The target is a DUF3805 domain-containing protein from Gammaproteobacteria, possibly a single domain of it.

Target sequence: MQMLETDWWTIELPPEWEAEQDDEVVVIEDEDGVSCIEISSLVREDGVVSDADLAGFSLDLREEGHTSRPVSVGAWRGELFVHDDAEHHWREWFLRQGGHFVYIAYHCLLEHKHMDDAAVDEILATLEPRNAA

Starting minibinder: QDIAEARRRYRKELFRLFDLITELKDELSGNLTEAEMIEIAEQYRDEFEDLAEEAGINIVMYFDDGSLYLQLGKNKIYTFKAQ

Predicted structure:
């Protein structure tokens, strides 16, 4: 396991998963290119991220007719949308913890659906907000 | 090729837009005159228009009969009333 640290959070990755940071988005892919995890975040300095905020951030998915379920990932709380399009299987998390918000998008080709779910869940369970500085 | 990359870009601008809406709501939360509301809202206009252009979202900000309206696309309208 290798720790990846950003200005906003930390995550632990197995050796076969590699990360590239593109501005404020981190893209994490397994070495075979089967699975892709994207993490975006937002930090509020003088407030909290509420359930109403999560609803705003996910408005487009809900207007497209997708439904979510409540989830917890460690201390993070929020909502998970699971849906397929013509080519890809998607799992999209909208999570909050205090003033921290993370959006996590997982996708893979439909033919690979569920192959990496356990690995993805284990990786995301290590996600922690960075409270330093 | 990368539909996922296009979704990333759109999603990023959407998060910024809703965070900006939250900031505007906070600025307009007091007892404000119509003139005060317009002055504050106009400070945000350029950033809203930039985000709309980057995200390909139509955004309209206008004032009518003591209310400020912020419309996002066809389906979402935020309304703020003056005192």
């Amino acid at each position: 396991m290798q720790m990846l640290e950003t200005d906003w959070w930390t995550i632990e990755l197995p050796p076969e998963w590699e990360a590239e940071q593109d501005d404020e988005v981190v893209v994490i892919e397994d070495e075979d290119g089967v699975s892709c995890i994207e993490i975006s975040s937002l930090v509020r300095e003088d407030g909290v991220v509420s359930d109403a905020d999560l609803a705003g951030f996910s408005l487009d998915l809900r207007e497209e007719g997708h439904t979510s379920r409540p989830v917890s990932v460690g201390a993070w709380r929020g909502e998970l949308f699971v849906h397929d399009d013509a080519e890809h299987h998607w799992r999209e998390w909208f999570l909050r913890q205090g003033g921290h918000f993370v959006y996590i998008a997982y996708h893979c080709l439909l033919e690979h659906k569920h192959m990496d779910d356990a690995a993805v869940d284990e990786i995301l369970a290590t996600l922690e907000p960075r409270n330093a500085a | 090729q990368d539909i996922a990359e296009a979704r990333r870009r759109y999603r990023k601008e959407l998060f910024r837009l809703f965070d900006l809406i939250t900031e505007l709501k906070d600025e307009l939360s007091g007892n404000l005159t119509e003139a005060e509301m317009i002055e504050i809202a106009e400070q945000y206009r350029d950033e809203f228009e930039d985000l709309a252009e980057e995200a390909g979202i139509n955004i309209v900000m206008y004032f009518d009969d003591g209310s400020l309206y912020l419309q996002l696309g066809k389906n979402k309208i935020y309304t703020f009333k003056a005192q």

Nothing here is measured: every structure and every effect on binding is a computed prediction.

Does Thr22 to Phe, in the binder's first helix, weaken or strengthen binding? It greatly strengthens predicted binding. The starting design has no reliable placement on the target, whereas the mutant settles with Phe22 against the target's Leu42, Arg44, Val49, Asp53 and Phe57. A large nonpolar side chain probably anchors the helix on this partly hydrophobic patch as small, polar threonine cannot. This mutant becomes the template, the best design so far, on which the next is built and judged.

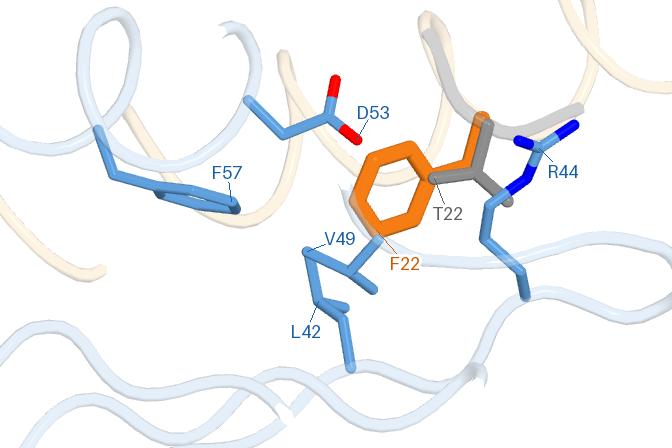
Thr22 to Phe, with the old binder laid onto the new pose, shows the old side chain in gray, the new in orange, and target Leu42, Arg44, Val49, Asp53 and Phe57 in blue. In every panel, a dashed line is a polar contact in that particular model; a bond that most other predictions lack is treated as absent in the text.

What does Tyr10 to Arg, in the same helix, do to affinity? It leaves predicted affinity about the same. Tyrosine rests against the target's Asp60, while arginine only grazes it, forming no salt bridge despite the opposite charges. Binder Leu14 picks up contact with Asp60, perhaps compensating. Tyr10 stays.

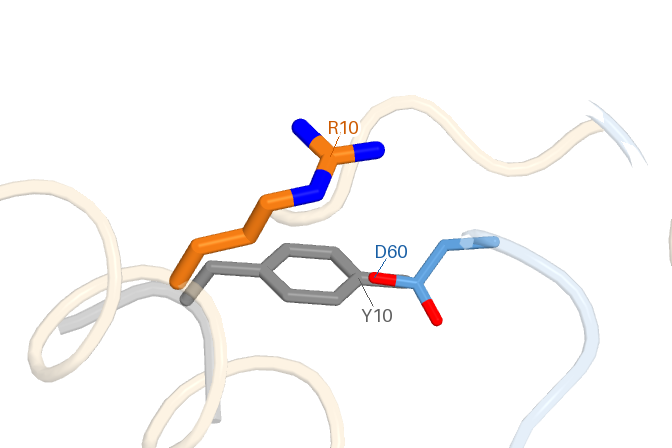
Tyr10 to Arg is shown beside target Asp60.

What affinity change is expected for Phe22 to Leu? None to speak of. Leucine keeps the target's Leu42 and Phe57 but loses Arg44, Val49 and Asp53, suggesting that the hydrophobic center of the patch matters more than its rim. The template keeps Phe22.

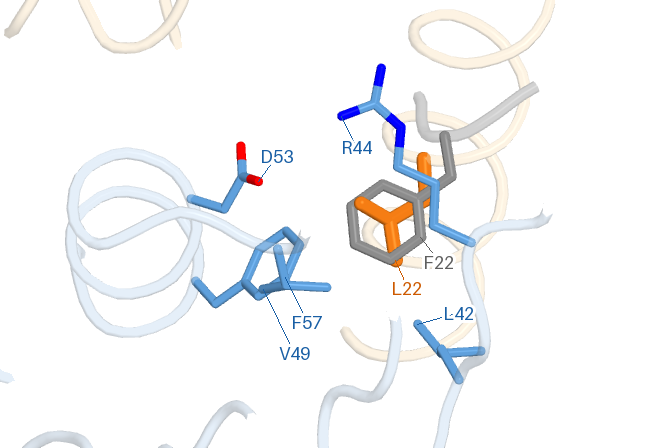
Phe22 to Leu is shown with target Leu42, Arg44, Val49, Asp53 and Phe57.

Does Asp26 to Gln leave the target bound more firmly than the template does? No, less firmly, by prediction. Aspartate, further along the first helix, forms a salt bridge with the target's Arg44 while lying near the like-charged Glu45. Neutral glutamine gives up both and leans on target Asp46. The bridge is apparently worth more than relief from the repulsion, and Asp26 stays.

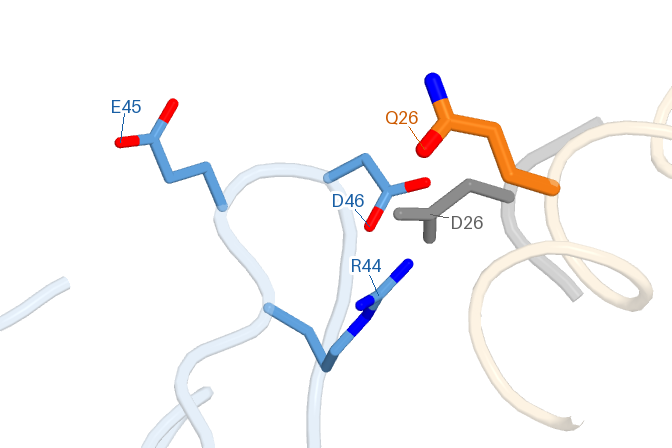
Asp26 to Gln is shown with target Arg44, Glu45 and Asp46.

In which direction does Arg7 to Asp push binding? Nowhere much, in the prediction. Arginine, early in the first helix, lies against the target's Trp90 and pairs with Glu92; aspartate only brushes Glu38, Trp90 and His107. The binder shifts, however, and its Arg9 reaches Trp90 and pairs with target Asp85, which may offset the loss. The substitution is not kept.

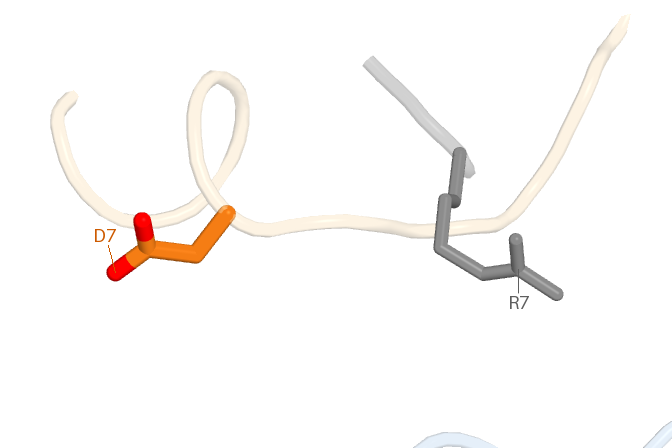
Arg7 to Asp is shown with the old binder laid onto the new pose and no target residue near enough to draw.

Do Lys12 to Phe, Phe22 to Ile and Lys74 to Gln together weaken or strengthen binding? They sharply weaken predicted binding, and no dependable pose remains. In the template, Lys12 pairs with the target's Asp22 and Asp23, Phe22 covers the Leu42 patch, and Lys74, in a loop, hydrogen-bonds to the backbone of target Glu63. Lost charges or isoleucine's branched shape could be responsible, but the effects cannot be separated. None is kept.

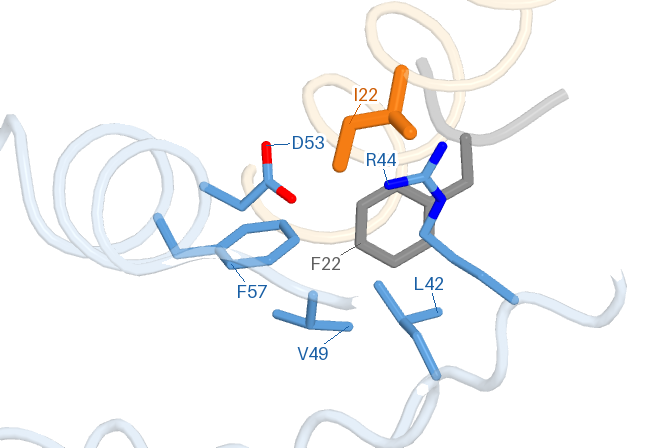
Phe22 to Ile is shown with target Leu42, Arg44, Val49, Asp53 and Phe57.

What do Phe18 to His, Lys25 to Val and Asp26 to Glu do to affinity? They greatly reduce predicted affinity. Histidine keeps phenylalanine's contacts with the target's Gly56 and Phe57 and adds a hydrogen bond to the Gly56 backbone, but is more polar. Val25 loses lysine's salt bridge to target Asp53, and Glu26 trades the Arg44 bridge for a hydrogen bond to the Glu45 backbone. The broken charge pairs plausibly contribute, though no substitution is isolated. The template stands.

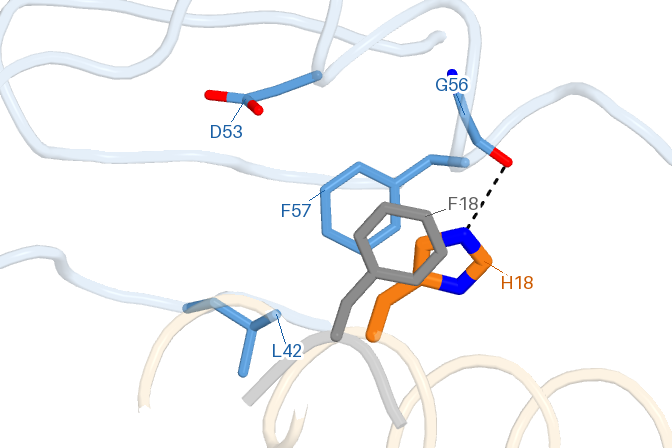
Phe18 to His is shown with target Leu42, Asp53, Gly56 and Phe57.

What affinity change is expected for Arg7 to Lys? An increase. Both side chains lie against the target's Trp90 and form a salt bridge with Glu92, so the contacts do not explain the gain. The Lys7 mutant becomes the template.

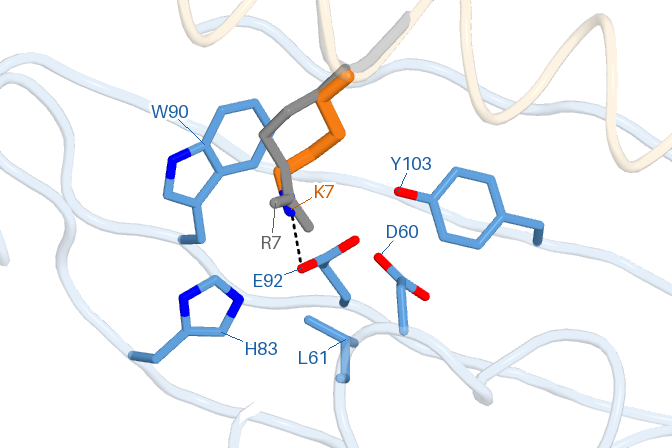
Arg7 to Lys is shown with target Asp60, Leu61, His83, Trp90, Glu92 and Tyr103.

Do Tyr10 to Arg, Arg11 to Trp and Phe15 to Leu leave the target bound more firmly? Yes, more firmly, by prediction. Arg11 had paired with the target's Asp60 and Glu92, touched Phe94 and hydrogen-bonded to Tyr103. Trp11 instead nestles against Phe94, Phe101 and Tyr103 and hydrogen-bonds to Ser40, while Arg10 now pairs with Asp60. Leu15 touches only target Glu24 and Leu42, where phenylalanine spread over a broad area including Phe101 and Tyr103.

The substitutions may cooperate, with leucine making room for tryptophan among the aromatic rings and Arg10 taking over the charge pairing. Arg10 alone made little difference earlier, and credit here belongs to the set. All three enter the template.

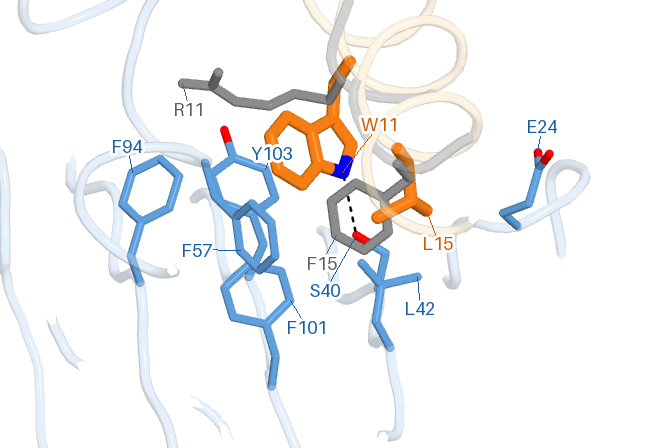
Arg11 to Trp and Phe15 to Leu are shown with target Glu24, Ser40, Leu42, Phe57, Phe94, Phe101 and Tyr103.

In which direction does Gln71 to Arg push binding? Predicted binding stays put. Neither residue, on the binder's second strand, makes lasting contact with the target, so the added charge seems to have no partner. Gln71 stays.

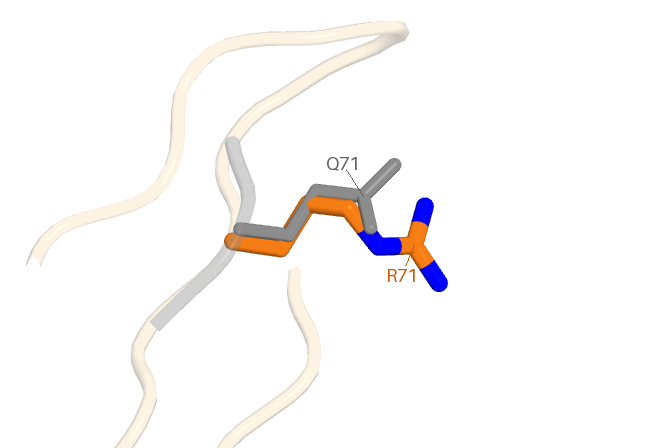
Gln71 to Arg is shown with no target residue near enough to draw.

Do Arg16 to Lys, Phe18 to Leu and Phe22 to Ile weaken or strengthen binding? They severely weaken predicted binding, leaving the binder's placement uncertain. Lysine preserves the charge that pairs Arg16 with the target's Glu24. The other substitutions remove the rings lying against target Phe57, so reduced hydrophobic packing is a plausible cause, though none can be singled out. All are dropped.

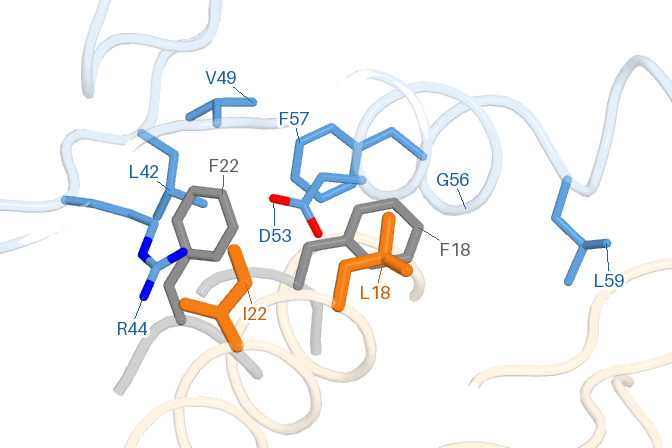
Phe22 to Ile and Phe18 to Leu are shown with target Leu42, Arg44, Val49, Asp53, Gly56, Phe57 and Leu59.

What does Ala4 to Asn do to affinity? It lowers predicted affinity by a wide margin. Alanine, near the start of the first helix, tucks against the target's Trp90 and His107. Asparagine hydrogen-bonds to His107 but loses Trp90, and binder Arg8 loses its salt bridge to target Asp22. A larger, polar side chain probably fits this spot poorly. Ala4 stays.

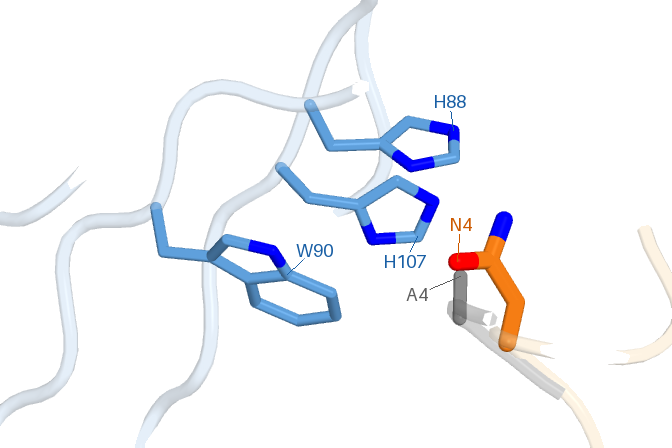
Ala4 to Asn is shown with target His88, Trp90 and His107.

What affinity change is expected for Phe18 to Arg? A large decrease, with no trustworthy pose. Phenylalanine lies against the target's Phe57 and Leu59, a nonpolar surface likely ill suited to a charge. Here the position is tested alone, and the result fits the earlier losses involving histidine and leucine without proving their cause. Phe18 stays.

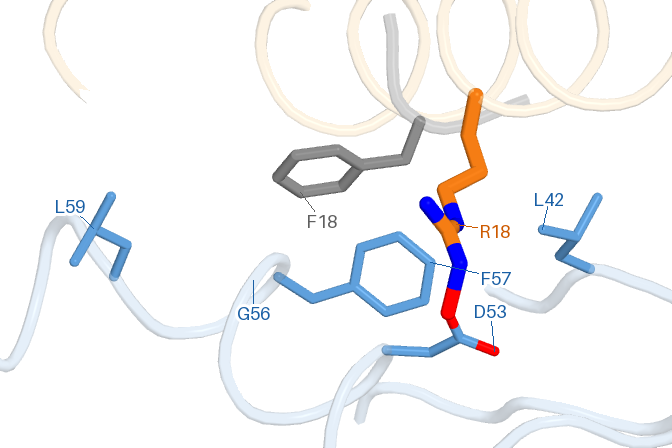
Phe18 to Arg is shown with target Leu42, Asp53, Gly56, Phe57 and Leu59.

Does Ile3 to Tyr leave the target bound more firmly? No, about as firmly, by prediction. Isoleucine touches Asp85 and Glu87 in a target loop, and tyrosine touches Ala86 and Glu87. This edge of the interface seems to accept either shape. Ile3 stays.

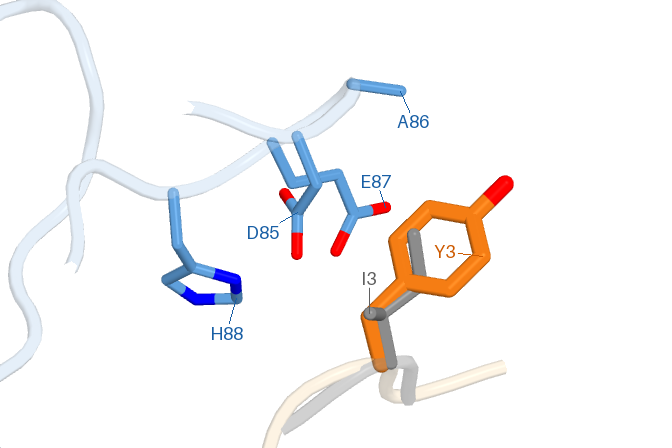
Ile3 to Tyr is shown with target Asp85, Ala86, Glu87 and His88.

In which direction does Ile59 to Leu push binding? Neither way appreciably, in the prediction. The swap exchanges similar hydrophobic residues on the binder's first strand, and neither touches the target consistently. The template is unchanged.

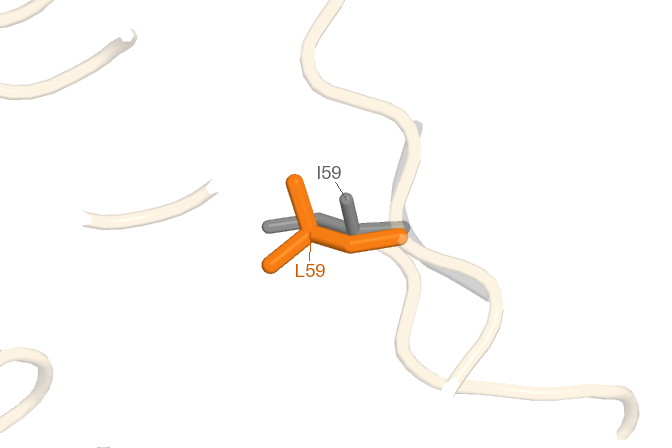
Ile59 to Leu is shown with no target residue near enough to draw.

Does Arg16 to Trp weaken or strengthen binding? Neither; predicted binding is steady. Arginine's salt bridge with the target's Glu24 gives way to a hydrogen bond and packing against the same residue, apparently an even trade. Arg16 stays.

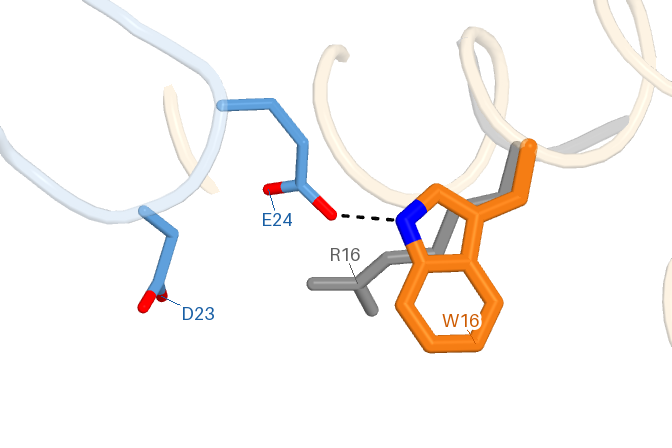
Arg16 to Trp is shown with target Asp23 and Glu24.

What do Asp2 to Asn, Leu14 to Ile and Lys25 to Arg do to affinity? They cut predicted affinity steeply. Asn2 removes a like charge near the target's Glu87, and Ile14 loses leucine's contact with Asp60. Arg25 keeps the Asp53 bridge and stays near the like-charged Arg44, but no longer packs against it. Binder Arg8 also loses its bridge to target Asp22, and Trp11 its hydrogen bond to Ser40. The helix may sit less well, but the cause is unresolved, and none is kept.

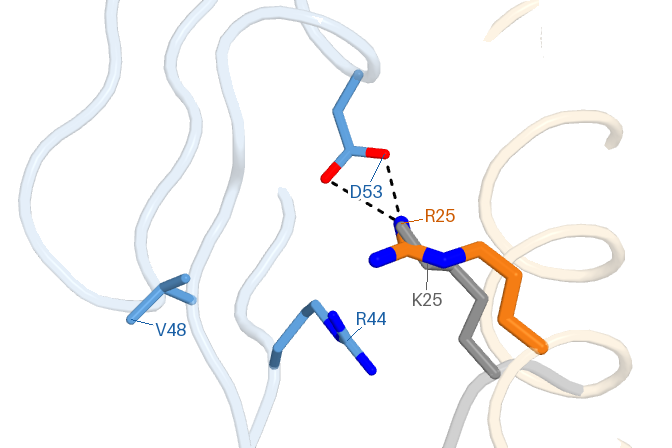
Lys25 to Arg is shown with target Arg44, Val48 and Asp53.

The best design overall carries Lys7, Arg10, Trp11, Leu15 and Phe22. It has a confidently modelled interface and is predicted to bind far better than the start.

Final sequence: QDIAEAKRRRWKELLRLFDLIFELKDELSGNLTEAEMIEIAEQYRDEFEDLAEEAGINIVMYFDDGSLYLQLGKNKIYTFKAQ

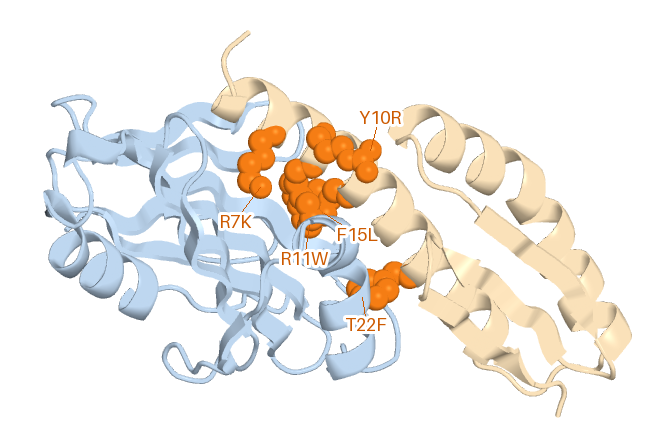
The final complex shows the target in pale blue, the binder in pale orange, and side chains that differ from the start as orange spheres.

For this target, the predictions favor a helix with a hydrophobic face bordered by charges. Binder position 22 wants a sizable nonpolar side chain against target Leu42 and Phe57, with phenylalanine and leucine both serving. Position 18 favors phenylalanine against Phe57 and Leu59, and position 4 favors small alanine beside Trp90 and His107. Trp11, among the target's Phe94, Phe101 and Tyr103, is favored as a set with Arg10 and Leu15.

Around this core, the predictions favor Lys7 facing target Glu92 and Asp26 facing Arg44. Binder Arg8, Lys12 and Lys25 also pair with acidic target residues, though none is tested alone. Positions 3 and 16 tolerate the aromatic replacements tried, and the swaps at 59 and 71 offer no gain. Avoid threonine at 22, arginine at 18, asparagine at 4 and glutamine at 26, and be wary of isoleucine at 22, which appears only in combinations that lose a reliable pose.